User: The target is the cell envelope integrity protein TolA from Serratia entomophila.

Target sequence: MSVIMQAIQSHMSEPERFSGKTCDLKINLDREGKVTSVIAVDGDPLLCEAGIKGMKAADIPAPPDEQTYQAFKASIIEFKPL

Starting minibinder: GSERERNDRIEAIFRRMAARLRELLESASPGQRREVEENLSALERAEREFRQTGTPSPSAMSILFNVFFFLARLA

Nothing here is measured; all structures and effects on binding are a model's predictions.

What happens when the binder takes F to K at position 65 and A to K at position 72?

Advisor: Predicted affinity is far lower, so the starting design remains the baseline. On the binder's third helix, F65 lies against the target's I4, L29, I60 and F72, while A72 touches target P61. The lysine variant cannot be placed reliably, so its contacts are unknown. Burying charges against this nonpolar surface is probably costly.

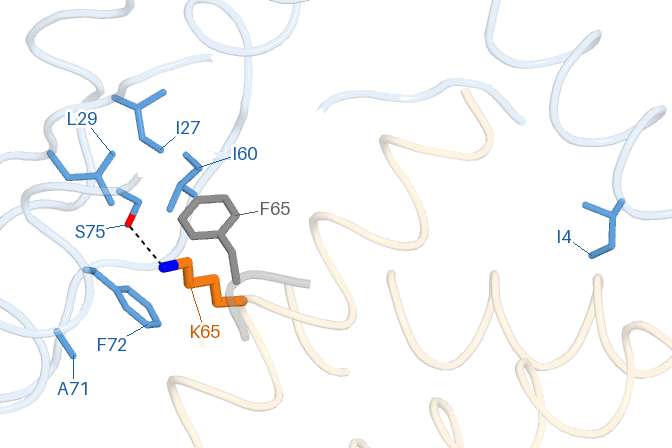
F to K at position 65, with the old side chain gray, the new one orange, and target residues including I4, L29, I60 and F72 blue. These views use one predicted model apiece and draw its polar contacts as dashes; the text counts only contacts that most of the models share.

User: What about R to Y at position 6 with R to I at position 9?

Advisor: The modelled interface improves greatly, and this becomes the baseline. On the first helix, R6 only grazes the target, whereas Y6 rests on target A71 and hydrogen-bonds to its backbone. I9 keeps the arginine's contacts with target Q67 and Q70, and binder I10 now reaches A71. Uncharged side chains may settle more closely against this target helix, though neither mutation is tested alone.

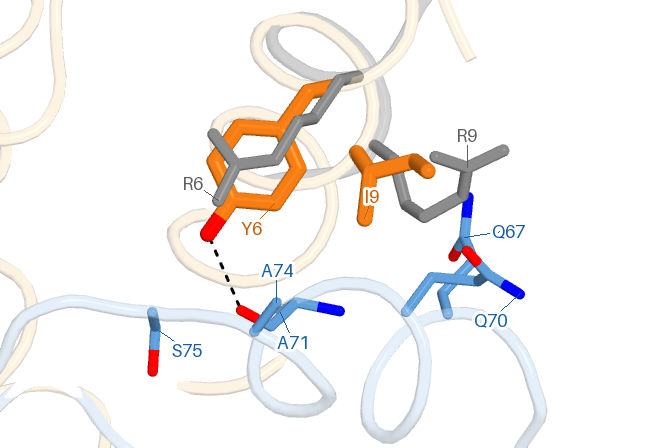
R to Y at position 6 and R to I at position 9, beside target Q67, Q70 and A71.

User: And F to W at position 65 with F to L at position 68?

Advisor: This pair is predicted to destabilize the complex severely and is dropped. W65 reaches further, adding target I4, I27 and L29. But where F68 spans the target's I60 to P64 loop plus T68 and F72, L68 retains only T68 and F72. Losing the loop may be the cost, or tryptophan may crowd position 65.

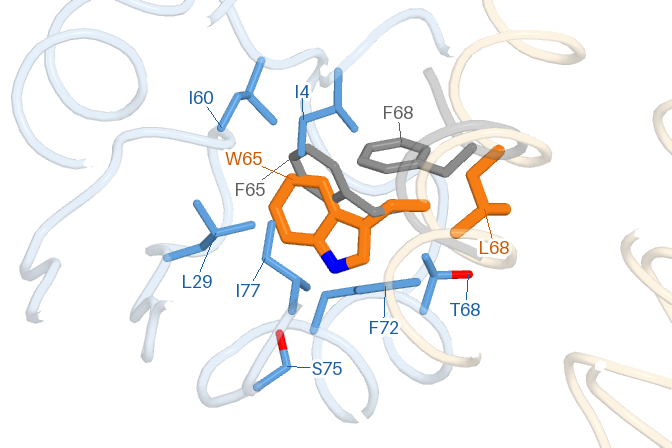
F to W at position 65 and F to L at position 68, near target I4, I60, T68 and F72.

User: How does A to L at position 12 fare with I to T at position 13?

Advisor: Predicted affinity is about the same, and the baseline stands. L12 makes fuller contact with target Q67 than alanine does, and T13 adds a hydrogen bond to it. Meanwhile, binder I9 and R16 lose their hold on Q67, so gains and losses may cancel.

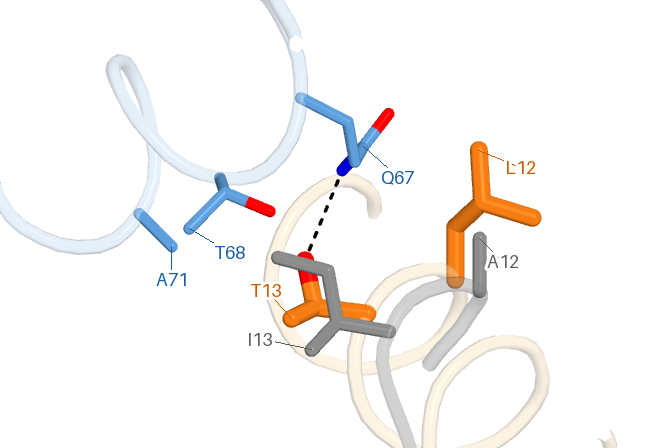
A to L at position 12 and I to T at position 13, with target Q67, T68 and A71.

User: What comes of I to F at position 10 and M to E at position 61?

Advisor: The combination is computed to be strongly unfavorable and is discarded. F10 touches target A71 as isoleucine does, but binder Y6 loses its contact and hydrogen bond there. E61 exchanges methionine's contact with target F72 for hydrogen bonds to S75 and the I76 backbone. These may not repay the cost of stripping water from a carboxylate.

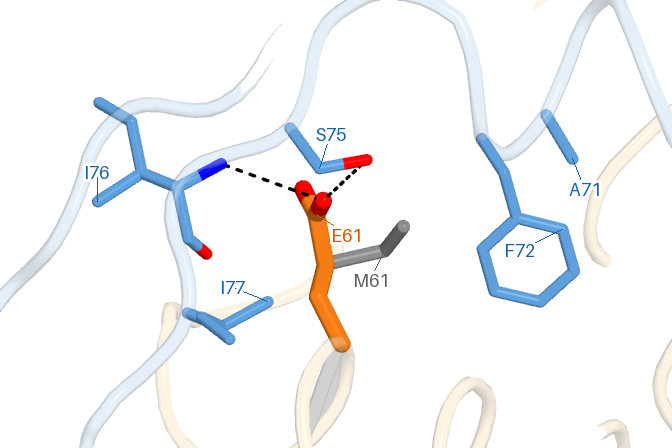
M to E at position 61, among target F72, S75 and I76.

User: Suppose we make Y to W at position 6 and S to D at position 62?

Advisor: That is expected to reduce affinity sharply, so neither is kept. In the baseline, Y6 and S62 hydrogen-bond to the target backbone at A71 and E78, respectively. The variant has no dependable bound arrangement, leaving only conjecture: tryptophan lacks tyrosine's hydroxyl, and aspartate cannot donate serine's bond and may repel E78.

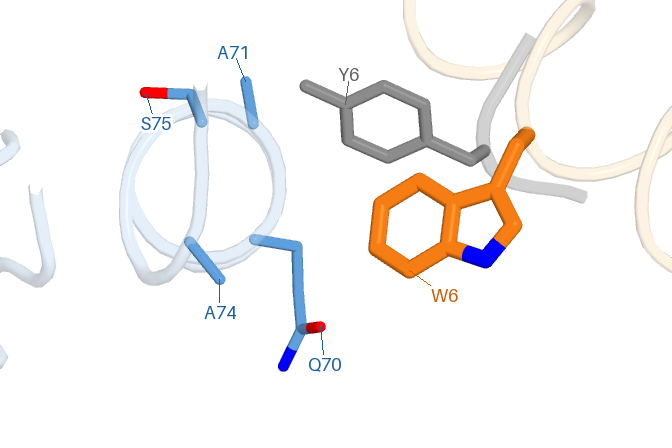
Y to W at position 6, overlaid on the baseline's pose near target Q70, A71 and A74.

User: What about Y to H at position 6 with F to Y at position 65?

Advisor: The modelled interface deteriorates, and the baseline holds. H6 only brushes target Q70 and A71, losing the backbone hydrogen bond. Y65 keeps target I60, F72 and I77 and adds I4, but brings a hydroxyl into nonpolar surroundings. Either change could be responsible.

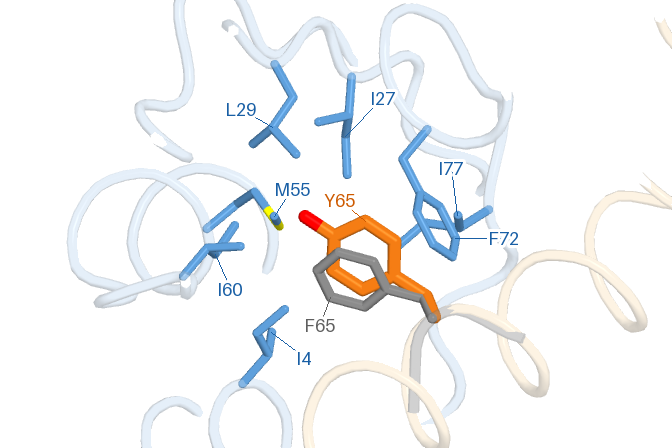
F to Y at position 65, surrounded by target I4, I60, F72 and I77.

User: And Y to R at position 6 with F to E at position 68?

Advisor: Predicted affinity is lower, so both are set aside. R6 makes no lasting contact, and binder I10 also leaves target A71. E68 retains only target P64 and F72 from the broad patch that phenylalanine covers. A charged side chain seems a poor substitute for a ring against these prolines.

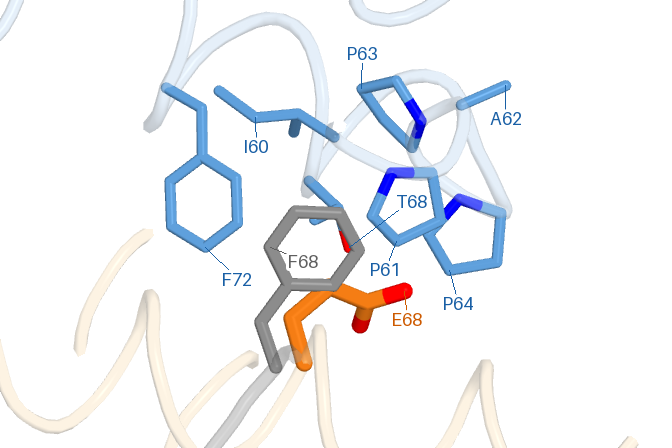
F to E at position 68, facing the target's I60 to P64 loop, T68 and F72.

User: What do A to E at position 12 and L to M at position 64 do?

Advisor: They are predicted to destabilize the complex and are not adopted. E12 skims target Q67 as alanine does, and M64 meets target F72 as leucine does. Elsewhere, binder F68 loses target I60 and binder F69 gains target I4. These small shifts do not clearly explain the result.

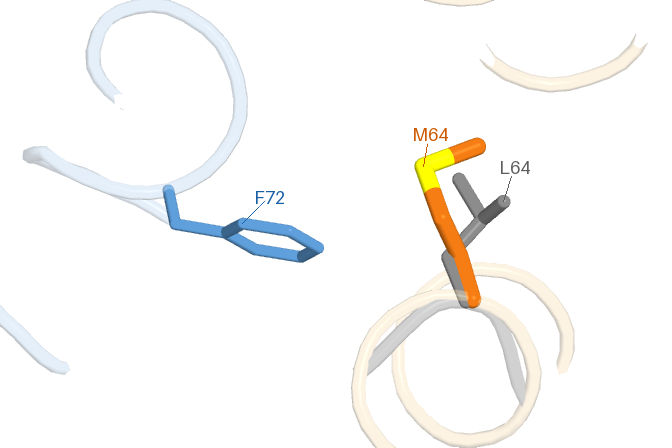
L to M at position 64, next to target F72.

User: How about A to F at position 12 with M to F at position 61?

Advisor: The modelled interface deteriorates badly, leaving the baseline in place. F12 leans on target Q67, and F61 extends beyond target F72 to A71, S75 and I77. However, binder F65 and F68 both lose target I60, and binder R16 loses its bond to Q67. The added bulk may pry existing contacts apart.

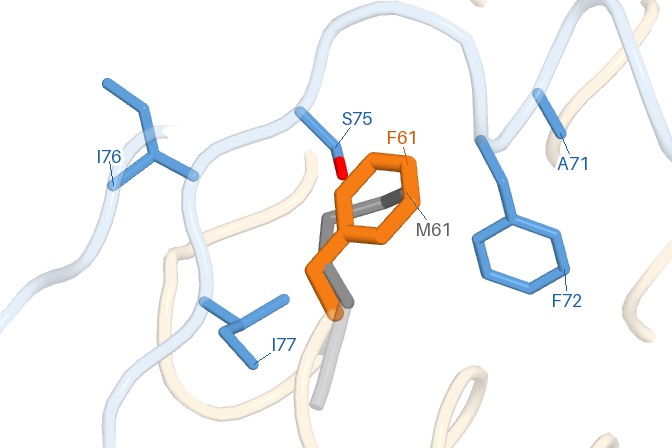
M to F at position 61, with target A71, F72, S75 and I77.

User: What follows from Y to E at position 6 and F to Y at position 68?

Advisor: This variant is computed to be unfavorable and is dropped. E6 gives up tyrosine's grip on target A71, and binder I10 loses that contact too. Y68 hydrogen-bonds to the backbone of target P61 but no longer touches I60. The loss at position 6 may mask whatever the new bond offers.

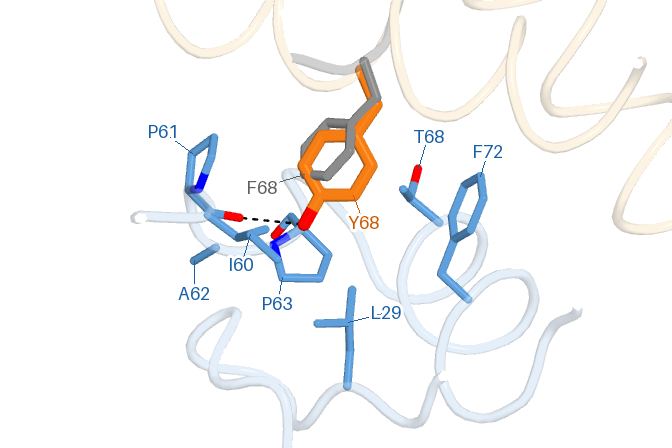
F to Y at position 68, alongside target I60, P61, P63 and F72.

User: And I to V at position 10 with R to G at position 16?

Advisor: The pair is expected to reduce affinity, so the baseline stays. The shorter V10 no longer reaches target A71. G16 removes arginine's salt bridge with target D65 and hydrogen bond to Q67, and glycine can also loosen a helix. This variant cannot separate those effects.

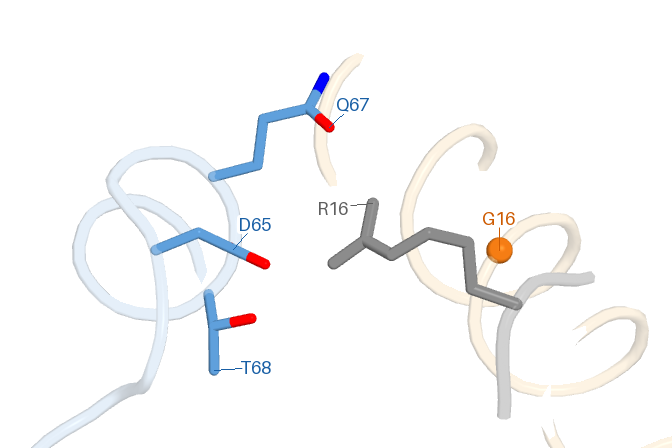
R to G at position 16, opposite target D65, Q67 and T68.

User: What about P to A at position 56 with F to W at position 68?

Advisor: Predicted affinity is higher, and both mutations enter the baseline. Position 56, in a binder loop, makes no persistent target contact either way. W68 keeps most of phenylalanine's contacts, giving up target A62 and reaching L29. The larger ring plausibly fills this hydrophobic patch better, although A56 could contribute indirectly.

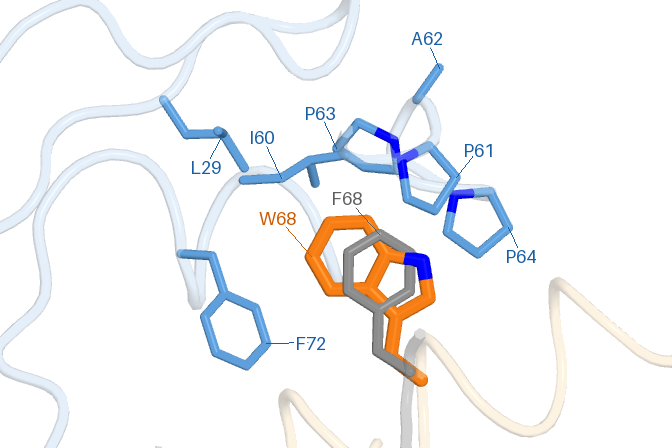
F to W at position 68, amid target L29, I60, P61, P63 and F72.

User: How do R to Y at position 16 and F to T at position 69 compare?

Advisor: The modelled interface is about as good as before, and neither is carried forward. Y16 loses arginine's links to target D65 and Q67, while T69 touches target V3 and P61 just as phenylalanine does. This suggests that neither the salt bridge nor a ring at position 69 is essential.

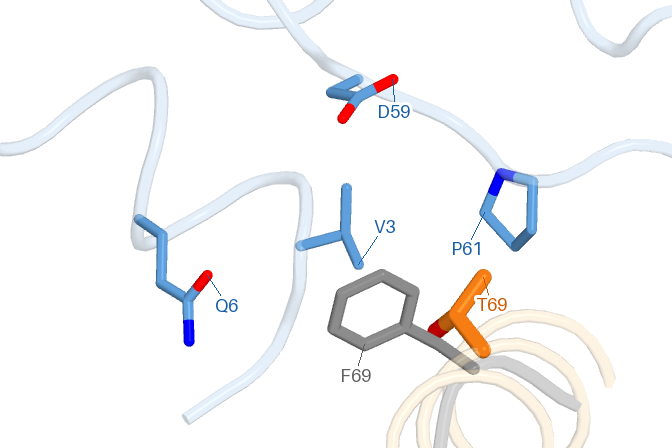
F to T at position 69, near target V3, Q6 and P61.

User: What happens with I to L at position 9 and R to H at position 16?

Advisor: Together they are computed to be unfavorable and are left out. L9 adds target Q70 and A71 to isoleucine's Q67 contact, while H16 loses arginine's bonds and scarcely reaches target D65. Since the Y16 variant loses those bonds without a net penalty, the contacts alone do not explain this decline.

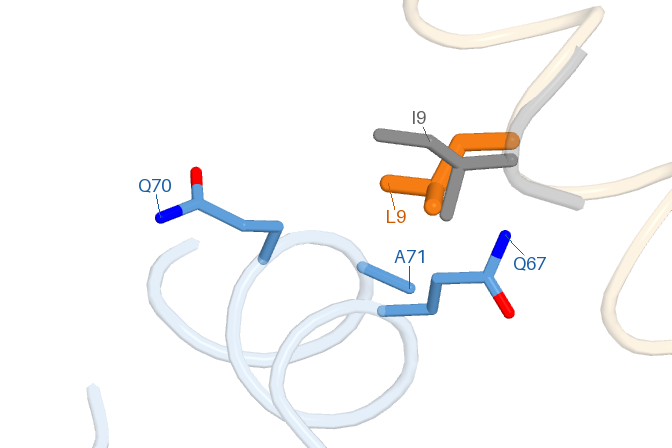
I to L at position 9, beside target Q67, Q70 and A71.

User: And P to K at position 58 with S to L at position 59?

Advisor: Predicted affinity is much lower, so the baseline is unchanged. P58 nestles against target D24, I76, I77 and E78, with a backbone-to-backbone hydrogen bond to E78. K58 gains a salt bridge with D24 but loses I77 and E78. L59, like serine, hardly meets E78. Proline's compact, rigid shape probably helps seat the binder against this strand.

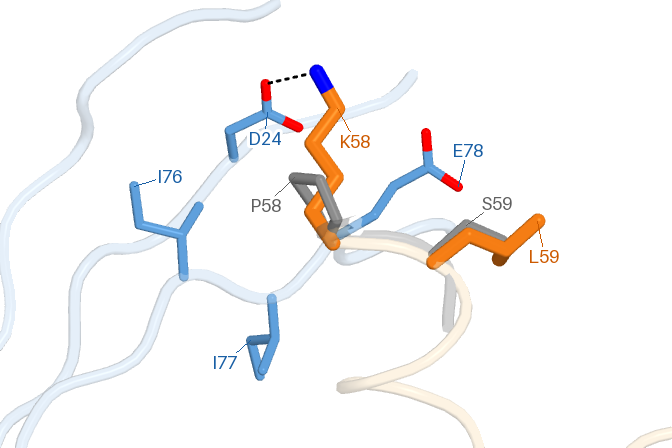
P to K at position 58 and S to L at position 59, with target D24, I76, I77 and E78.

User: What about R to G at position 16 with S to R at position 59?

Advisor: This is expected to leave affinity essentially unchanged, and the baseline stays. G16 again loses target D65 and Q67. R59 forms a salt bridge with target E78 but sits near the positively charged K80, and binder S62 loses its bond to the E78 backbone. These changes may offset one another.

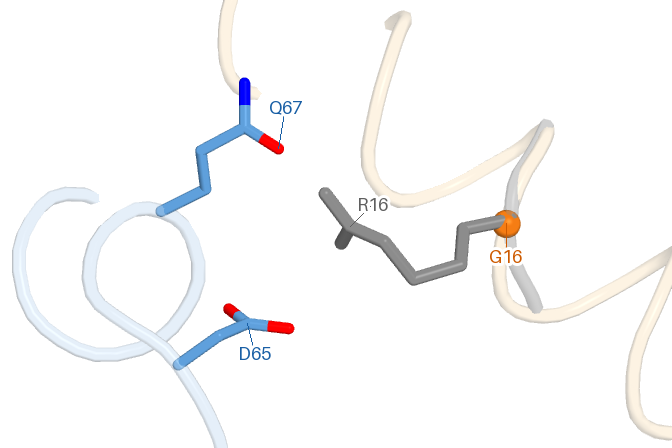
R to G at position 16, across from target D65 and Q67.

User: How does E to R at position 47 fare with F to N at position 69?

Advisor: The variant is predicted to stabilize the complex and becomes the baseline. Position 47, on the second helix, has no sustained target contact before or after, and N69 keeps phenylalanine's contacts with target V3 and P61. The contacts do not account for the gain; altered overall charge or less exposed nonpolar surface might.

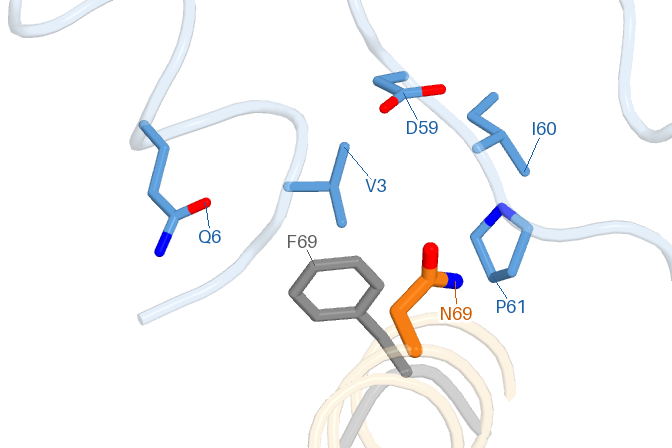
F to N at position 69, close to target V3, Q6, D59 and P61.

User: Which design is best overall?

Advisor: The current baseline, whose predicted affinity is far higher than the starting design's. It carries Y6, I9, R47, A56, W68 and N69.

Final sequence: GSEREYNDIIEAIFRRMAARLRELLESASPGQRREVEENLSALERARREFRQTGTASPSAMSILFNVWNFLARLA

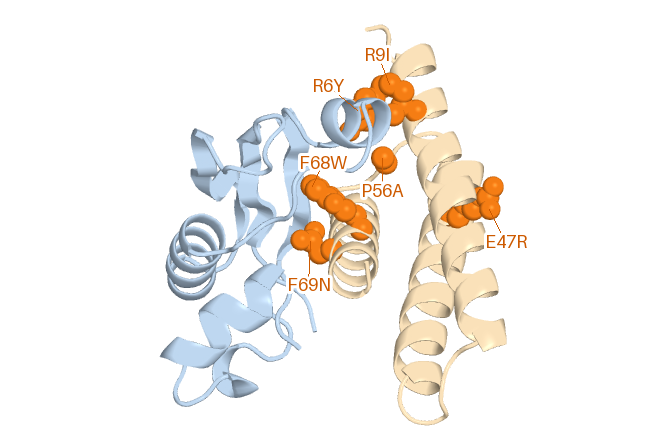
The final complex, with the target pale blue, the binder pale orange and the mutated side chains as orange spheres.

User: What does this target want from a binder?

Advisor: The predictions favor a hydrophobic center on the binder's third helix, although paired mutations make each position's role an inference. Position 68 suits a large aromatic, with tryptophan covering the target's proline-rich loop, L29 and F72. Position 65 suits phenylalanine, while M61 and L64 add nonpolar contact with target F72.

Around that center, the predictions favor hydrogen bonds to the target backbone: binder P58 and S62 with E78, and binder Y6 with A71, accompanied by isoleucines at positions 9 and 10. Binder R16 appears replaceable in some combinations, and position 69 accepts a smaller polar residue.

They disfavor variants with charges at binder positions 58, 61, 62, 65 or 68, extra bulk at 61 or 65, a smaller residue at 68, or a replacement for Y6. Added contacts tend not to help when they displace these anchors.